# A minibinder against cytidine deaminase, substitution by substitution

The starting design is a helical minibinder of 83 residues that sits against a valine-rich set of strands, and their adjoining loops, on a cytidine deaminase from Micrococcales. All structures and binding outcomes described here are computational predictions, not measurements.

Target sequence: MHTVAAVVRPADGSVHVGVNLYHFLGGPCAELVALGAARAHGATEITHIVAVGDRGRGVLNPCGRDRQILSDYHPNVRVVVTDRGELVTVSVADLLPLAYDAVAAQD

Starting binder sequence: NEHLELQRLANIVARMGNKFFKLEDPGDGKLKEVFKDELKELKKLRKEYKDFDESLFGLLYAVFPEDDLKKIEEIIDKALKKN

Predicted complex (target, then binder):
Amino acid sequence: MHTVAAVVRPADGSVHVGVNLYHFLGGPCAELVALGAARAHGATEITHIVAVGDRGRGVLNPCGRDRQILSDYHPNVRVVVTDRGELVTVSVADLLPLAYDAVAAQD
Amino acid sequence: NEHLELQRLANIVARMGNKFFKLEDPGDGKLKEVFKDELKELKKLRKEYKDFDESLFGLLYAVFPEDDLKKIEEIIDKALKKN
């Protein structure tokens, strides 16, 4: 029902778009779709990502799942967020301090 | 449909970004010419999408390098006659 569009900017200067795929069993968020599009295009390093919602919502801060995915696969990405009405870019570490490290936790 | 307008806006901004990164030294006049079609599309979409401004700036912020953002915003504002 509600649309989110995400944009990622890889280091190679290409720009890729994702739109969320709604499904009652759990569809991918716009951020994940955009990351997938960049990956299919061969992009290996993402420098910036943003998600924007419809109905006047503007820039949406990433959910916890997205924060963990970015921490695991793109720890150097800058995320565009809204902080007290202002647009800022922040690191993944600022969004998910003391993150669970799935690689370090595996035997 | 409001989900179509947001998707259209994101696609327009992404095309602008992809054109921008192919340029060596873009002056304001060259950027206006390079973005000619996208600026026309943005002008039309602004009339159709009431949340255009709330959506646009976030997308620009991620797509364009920080040092170029003000120039990009000015080019768009002039083309759309934003008050």
């Amino acid at each position: 029902m509600h649309t989110v569009a995400a944009v990622v900017r890889p280091a190679d200067g290409s720009v890729h778009v994702g739109v969320n795929l709604y499904h009652f069993l759990g569809g991918p968020c716009a951020e994940l779709v955009a990351l997938g599009a960049a990956r299919a295009h061969g992009a290996t390093e993402i420098t910036h990502i943003v998600a924007v919602g419809d109905r006047g919502r503007g820039v949406l801060n990433p959910c916890g799942r997205d924060r963990q995915i970015l921490s695991d696969y793109h720890p150097n990405v800058r995320v565009v967020v809204t902080d007290r009405g202002e647009l800022v870019t922040v690191s993944v570490a600022d969004l998910l301090p003391l993150a669970y490290d799935a690689v370090a936790a595996q035997d | 449909n409001e989900h179509l307008e947001l998707q259209r806006l994101a696609n327009i901004v992404a095309r602008m970004g992809n054109k921008f990164f192919k340029l060596e030294d873009p002056g304001d006049g060259k950027l206006k010419e390079v973005f000619k079609d996208e600026l026309k599309e943005l002008k039309k979409l602004r009339k159709e999408y009431k949340d255009f401004d709330e959506s646009l700036f976030g997308l620009l912020y991620a797509v364009f390098p920080e040092d170029d953002l003000k120039k990009i915003e000015e080019i768009i504002d002039k083309a759309l006659k934003k008050n």

From the binder's first helix, L6, Q7, A10, A14, N18 and F21 line up along the target, covering a stretch that includes its V15, V17 and V19. From the third helix, L59, Y61, A62 and V63 meet a surface that includes target V7, V50, V52, V80 and L87. Each design is built from and compared with the best so far, called the reference, which is initially the starting design.

## Y61I

Binder Y61, in the third helix, lies against target V80, L87, V88 and T89 and hydrogen bonds to the L87 backbone. Replacing it with isoleucine is predicted to boost binding, and this design becomes the reference.

I61 keeps only the contacts with V80 and L87, so a compact aliphatic side chain may suit this nonpolar patch better than a phenol. A close approach of like charges, between binder E2 and target D54, also disappears and could contribute.

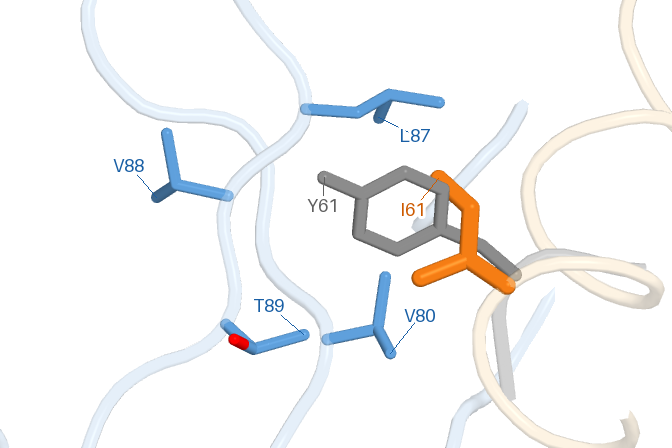
Y61I beside target V80, L87, V88 and T89, with the old side chain in gray, the new one in orange and target residues in blue. Throughout, dashed lines are the polar contacts of just the one model drawn; some don't hold up in repeat predictions, and the text doesn't count them.

## E2Q and E54D

Binder E2, at the N-terminus, grazes target R55, while E54 in the third helix just reaches target G56 and G58. With glutamine and aspartate in their places, predicted binding is about the same, and the reference stands.

Both residues stay peripheral. The aspartate also brushes target V59, and binder S55 comes against target V52, to no evident advantage.

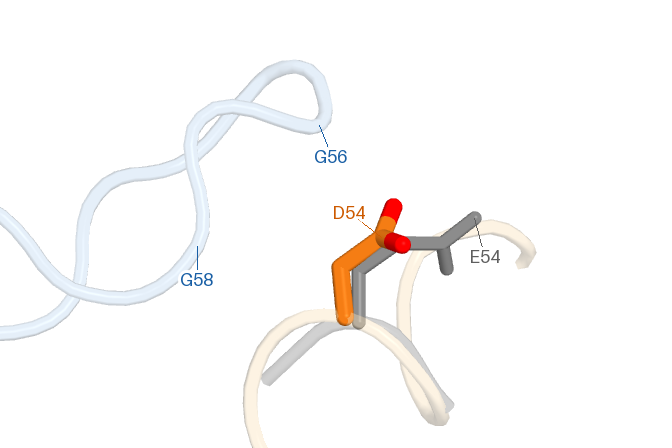
E54D with target G56 and G58.

## P65V

Binder P65, in the loop after the third helix, has only a glancing contact with target R9. The valine variant is a far poorer predicted binder and is set aside.

Valine touches R9 just as lightly, so the contacts do not explain the loss. Proline's restricted backbone may help shape the end of the helix.

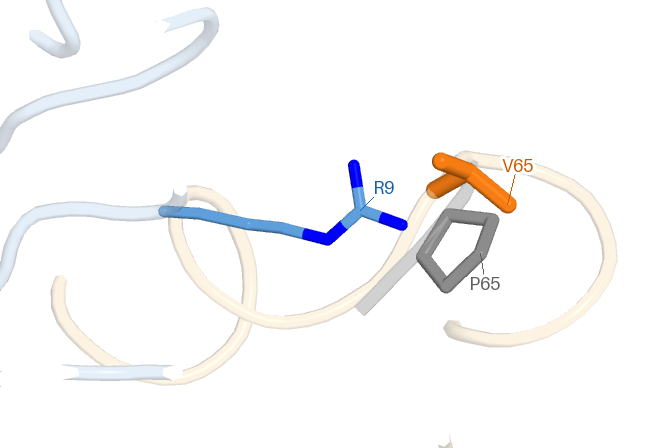
P65V next to target R9.

## A14L

Binder A14 rests its methyl group on target V15, midway along the first helix. Leucine here is predicted to diminish binding severely, so the reference keeps alanine.

The binder can no longer be placed reliably, leaving no new contacts to interpret. The helix probably lies too close to the target strand to admit a longer side chain.

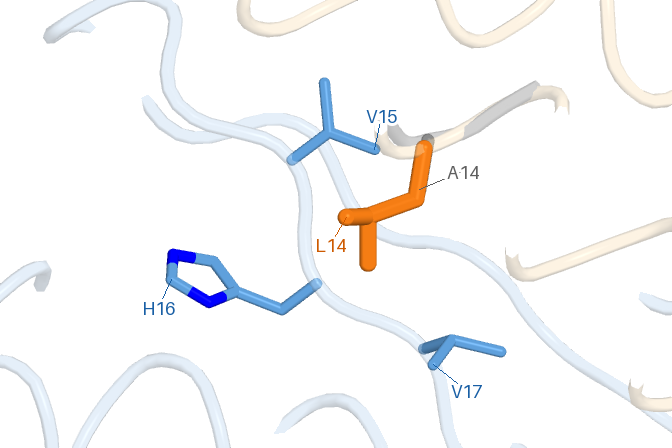
A14L facing target V15, H16 and V17.

## H3Q

Near the binder's N-terminus, H3 makes light contact with target M1 and T3. A change to glutamine is predicted to be harmless, but brings no clear gain and is not kept.

Q3 sits more fully against target T3, and binder E2 gains a hydrogen bond to the backbone of target R55. Such contacts may be worth little at a chain end that is likely to be mobile.

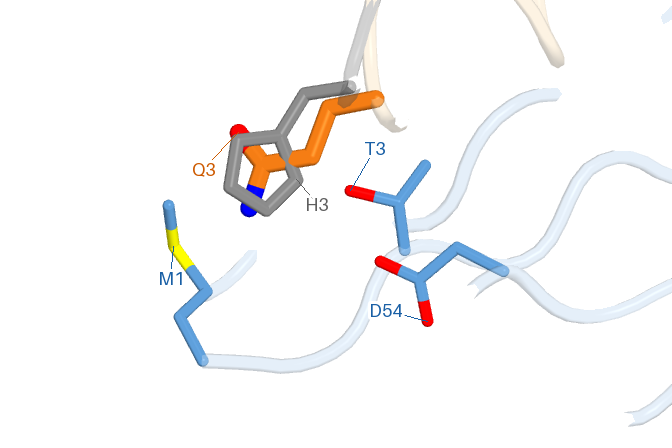
H3Q among target M1, T3 and D54.

## A62Y

Binder A62, in the third helix, sits against target V50. Predicted binding is much weaker with tyrosine, and the substitution is dropped.

No dependable arrangement of the complex emerges. A space suited to a methyl group presumably cannot take an aromatic ring without pushing the helix off the strands.

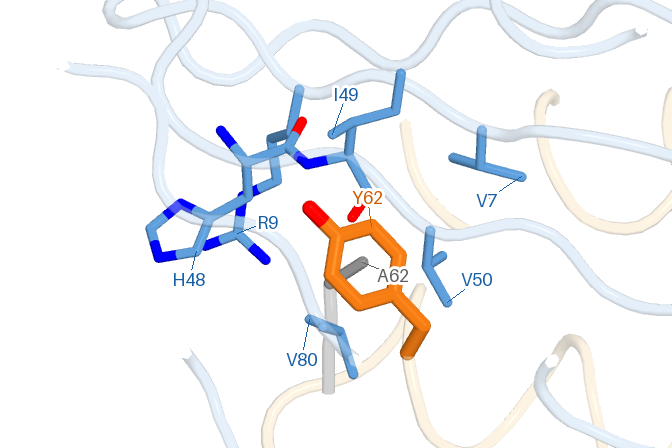
A62Y with target V7, R9, H48, I49, V50 and V80.

## D51H

The binder's loop residue D51 contacts target R55 and G56 and hydrogen bonds to the G56 backbone. Histidine leaves predicted binding essentially unchanged, and the reference stays.

H51 touches the same residues without the hydrogen bond, while binder E2 gains one to the backbone of target R55. Either these changes offset each other or neither bond matters much.

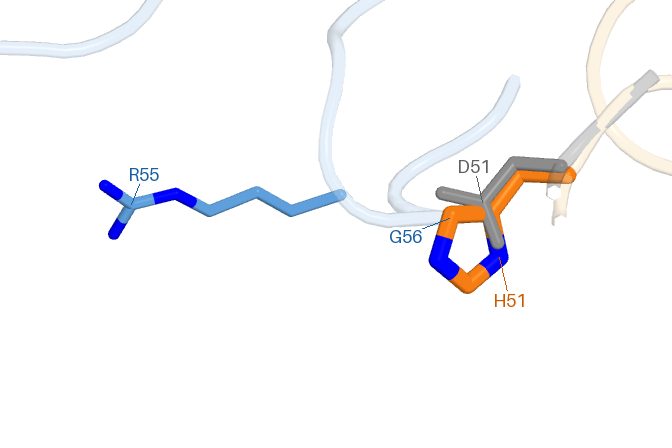
D51H alongside target R55 and G56.

## A14F and P65D

This design replaces binder A14, which contacts target V15, with phenylalanine, and binder P65, which skims target R9, with aspartate. The pair is predicted to be very harmful, and neither is carried forward.

The binder's position becomes uncertain. Crowding at 14 and an altered loop at 65 are both plausible, given A14L and P65V, but this design cannot separate them.

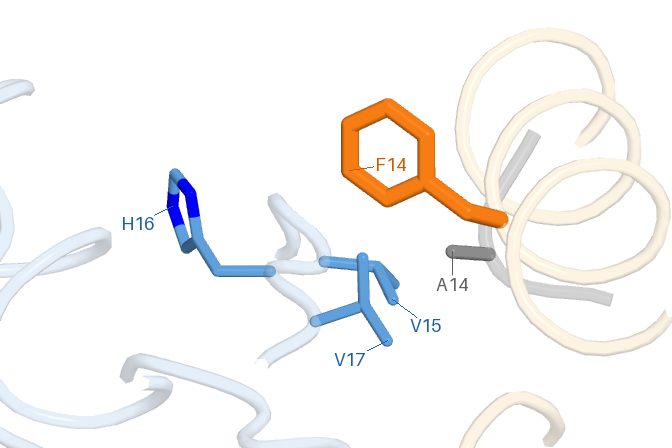
A14F, from the paired substitution, with target V15, H16 and V17.

## V63F

At the end of the third helix, binder V63 touches target V15, and its backbone hydrogen bonds to target R9. Phenylalanine makes this a much poorer predicted binder, so valine remains.

The model finds no convincing placement. The ring may be too large for the space beside V15, and shifting the backbone to accommodate it could also cost the bond to R9.

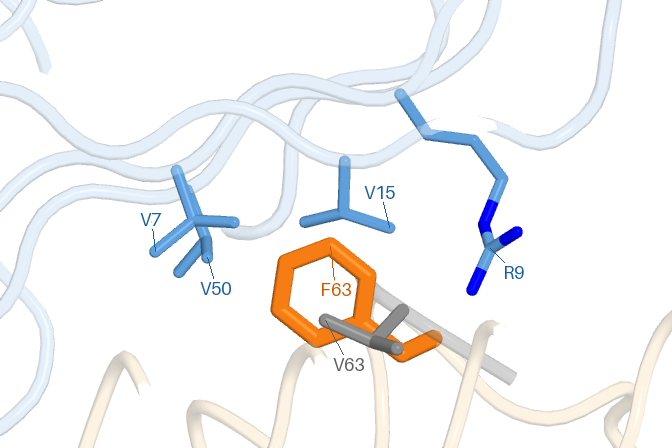
V63F among target V7, R9, V15 and V50.

## A14Y

Tyrosine now takes the place of binder A14 and its contact with target V15. Predicted binding is far weaker, and the reference is unchanged.

There is no trustworthy pose to inspect. As with leucine, size is the likely obstacle, and a polar hydroxyl at the tip would do nothing to relieve it.

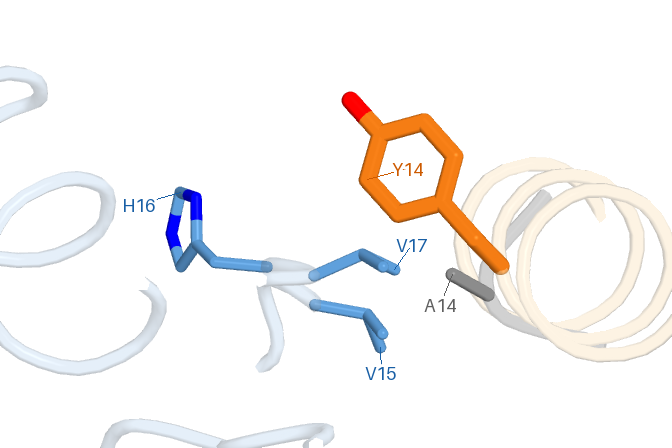
A14Y opposite target V15, H16 and V17.

## A14F

Here phenylalanine replaces binder A14, next to target V15, with binder P65 left intact. This is predicted to diminish binding greatly and is not retained.

The complex is again poorly defined. A14F is therefore enough to account for the loss seen alongside P65D, whose own effect remains unknown. Leucine, tyrosine and phenylalanine all point to a lack of room here.

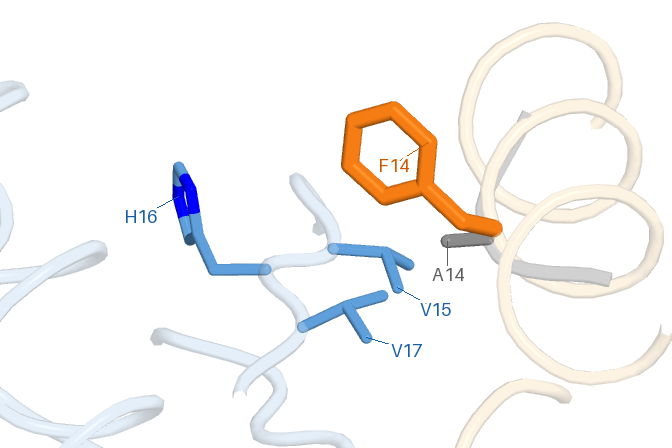
A14F alone, with target V15, H16 and V17.

## L6P

Binder L6, near the start of the first helix, contacts target T3, V4 and A5 as well as V52, G53 and D54. Proline is predicted to be helpful, and it joins Y61I in the new reference.

P6 keeps the contacts with target V52, G53 and D54, and the interface adjusts elsewhere. Binder E54 now hydrogen bonds to the backbone of target V59 and meets target L87, while binder S55 settles against target V52. Binder D51 gives up its contact with target R55 and its hydrogen bond to G56.

Proline is often tolerated in a helix's first turn, where its missing amide hydrogen costs little. A smaller residue here may allow the third helix to seat more closely.

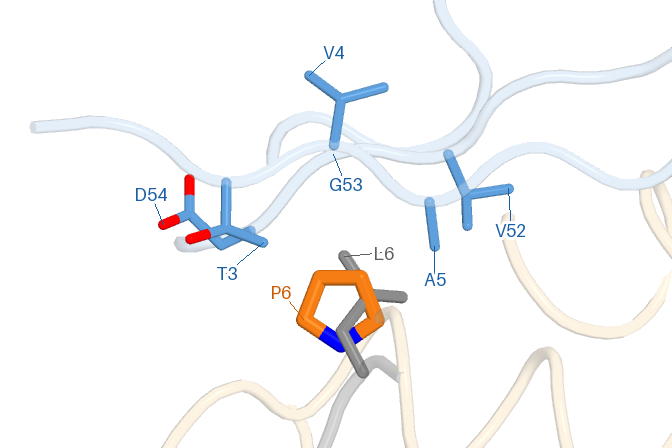
L6P with target T3, V4, A5, V52, G53 and D54.

## V63W

Tryptophan replaces binder V63, which lies against target V15 and bonds through its backbone to target R9. The substitution is predicted to be strongly harmful and is discarded.

As with phenylalanine, the binder has no reliable position on the target. Both rings are hydrophobic, like valine, so the likely fault is their bulk and shape.

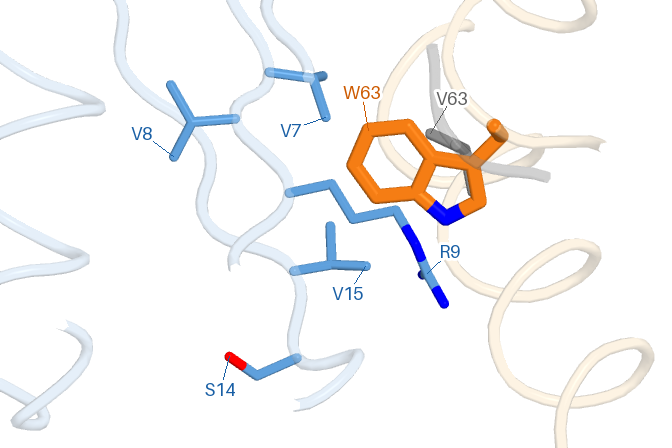
V63W near target V7, V8, R9, S14 and V15.

## Q7I and F21K

Both substitutions fall in the binder's first helix, where Q7 contacts target V19 and F21 contacts target R9, G13 and V15. Predicted binding is stronger with the pair, and both enter the reference.

I7 keeps target V19 and adds T3, a reasonable match for a branched nonpolar side chain. K21 lies along target D12, G13 and S14, where its positive charge may complement the aspartate. Either substitution, or both, could supply the gain.

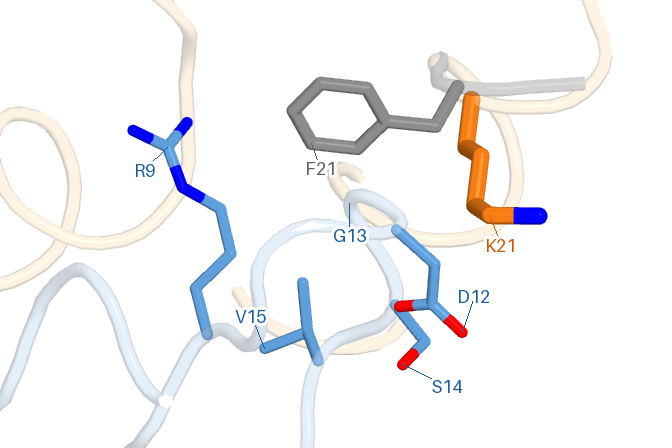
F21K beside target R9, D12, G13, S14 and V15.

## F57E

Binder F57, in the third helix, leans on target L87. Glutamate makes little difference to predicted binding, and the reference keeps phenylalanine.

E57 still reaches L87, and binder D51 gains a hydrogen bond to the backbone of target R55. The position is probably exposed enough for glutamate's methylenes to touch the leucine while its charge stays in water.

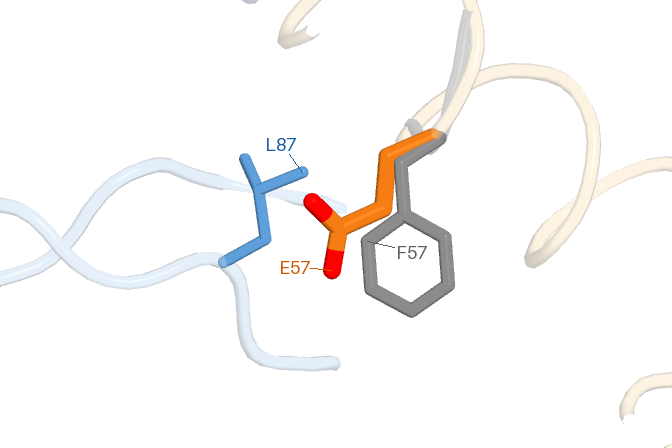
F57E against target L87.

## E54T and I61L

Binder E54 contacts target G58, V59 and L87 and hydrogen bonds to the V59 backbone, while binder I61 contacts target V80 and L87. With threonine and leucine, the design is a comparable predicted binder, and neither substitution is adopted.

T54 retains only L87, and L61 only V80. The thinner contacts do not explain the level result, though it suggests that the V59 hydrogen bond is dispensable.

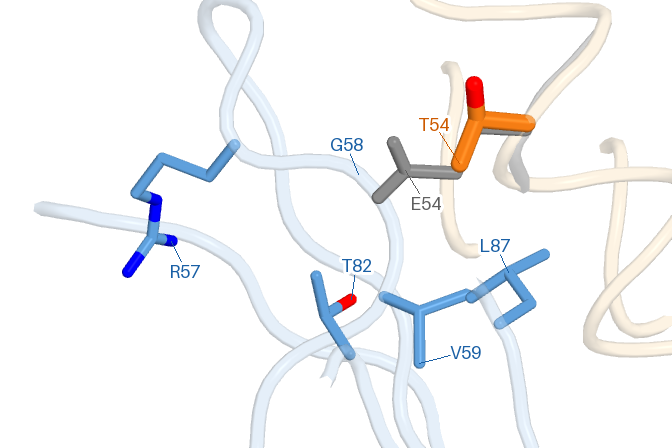
E54T with target R57, G58, V59, T82 and L87.

## P6S and F57L

In the current reference, binder P6 touches target T3, V52, G53 and D54, and binder F57 touches target L87. Together, serine and leucine are predicted to be roughly neutral, so the reference holds.

S6 contacts target V52 and G53 and hydrogen bonds to target D54 through both backbone and side chain. L57 stays on target L87. Binder E5, however, comes close to the like charge of target D54, which may offset the new bonds. The result fits the idea that small size matters more at position 6 than proline's ring, although serine is not tested alone.

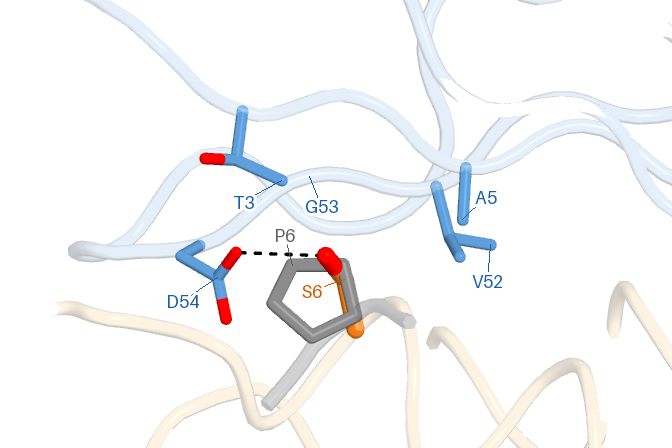
P6S among target T3, A5, V52, G53 and D54.

## The resulting design: L6P, Q7I, F21K and Y61I

The best design of the series carries these four substitutions. Its predicted binding is far stronger than that of the starting design, and its interface is modelled with confidence.

Final binder sequence: NEHLEPIRLANIVARMGNKFKKLEDPGDGKLKEVFKDELKELKKLRKEYKDFDESLFGLLIAVFPEDDLKKIEEIIDKALKKN

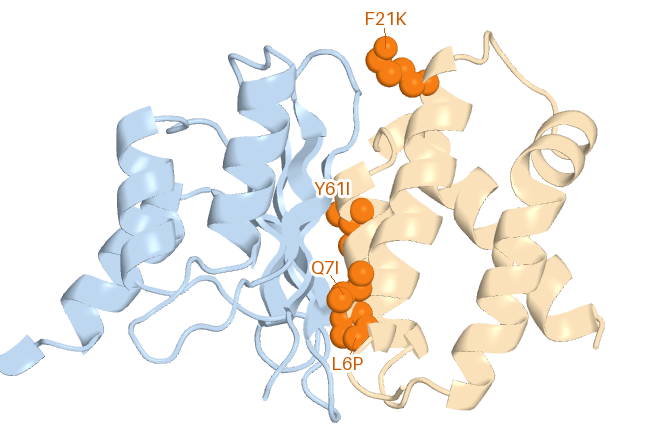
The whole final complex, with the target in pale blue, the binder in pale orange and the side chains changed by L6P, Q7I, F21K and Y61I as orange spheres.

## What this target wants from a binder

The predictions favor helices that lie close to the target's strands and present compact nonpolar side chains. Binder A14 and V63 meet target V15, A62 meets V50, and L59, which is never varied, spans V7, V50 and V52. At binder position 61, isoleucine is favored over tyrosine against target V80 and L87, and leucine appears acceptable. Position 6 seems to prefer something smaller than leucine beside target V52 and G53.

Polar contacts surround this core. Binder N18, Y49 and D51 hydrogen bond to the target backbone, and target R9 bonds to the binder backbone from A62 to F64. Binder I7 near target V19 and binder K21 near target D12 are favored as a pair. Binder positions 2, 3, 51, 54 and 57 accept the substitutions tried with little predicted effect.

The predictions argue against leucine or aromatic residues at binder position 14, against aromatic rings at 62 and 63, and against exchanging P65 for valine. Above all, they favor keeping alanine at 14 and 62 and valine at 63, where the target appears to leave little room.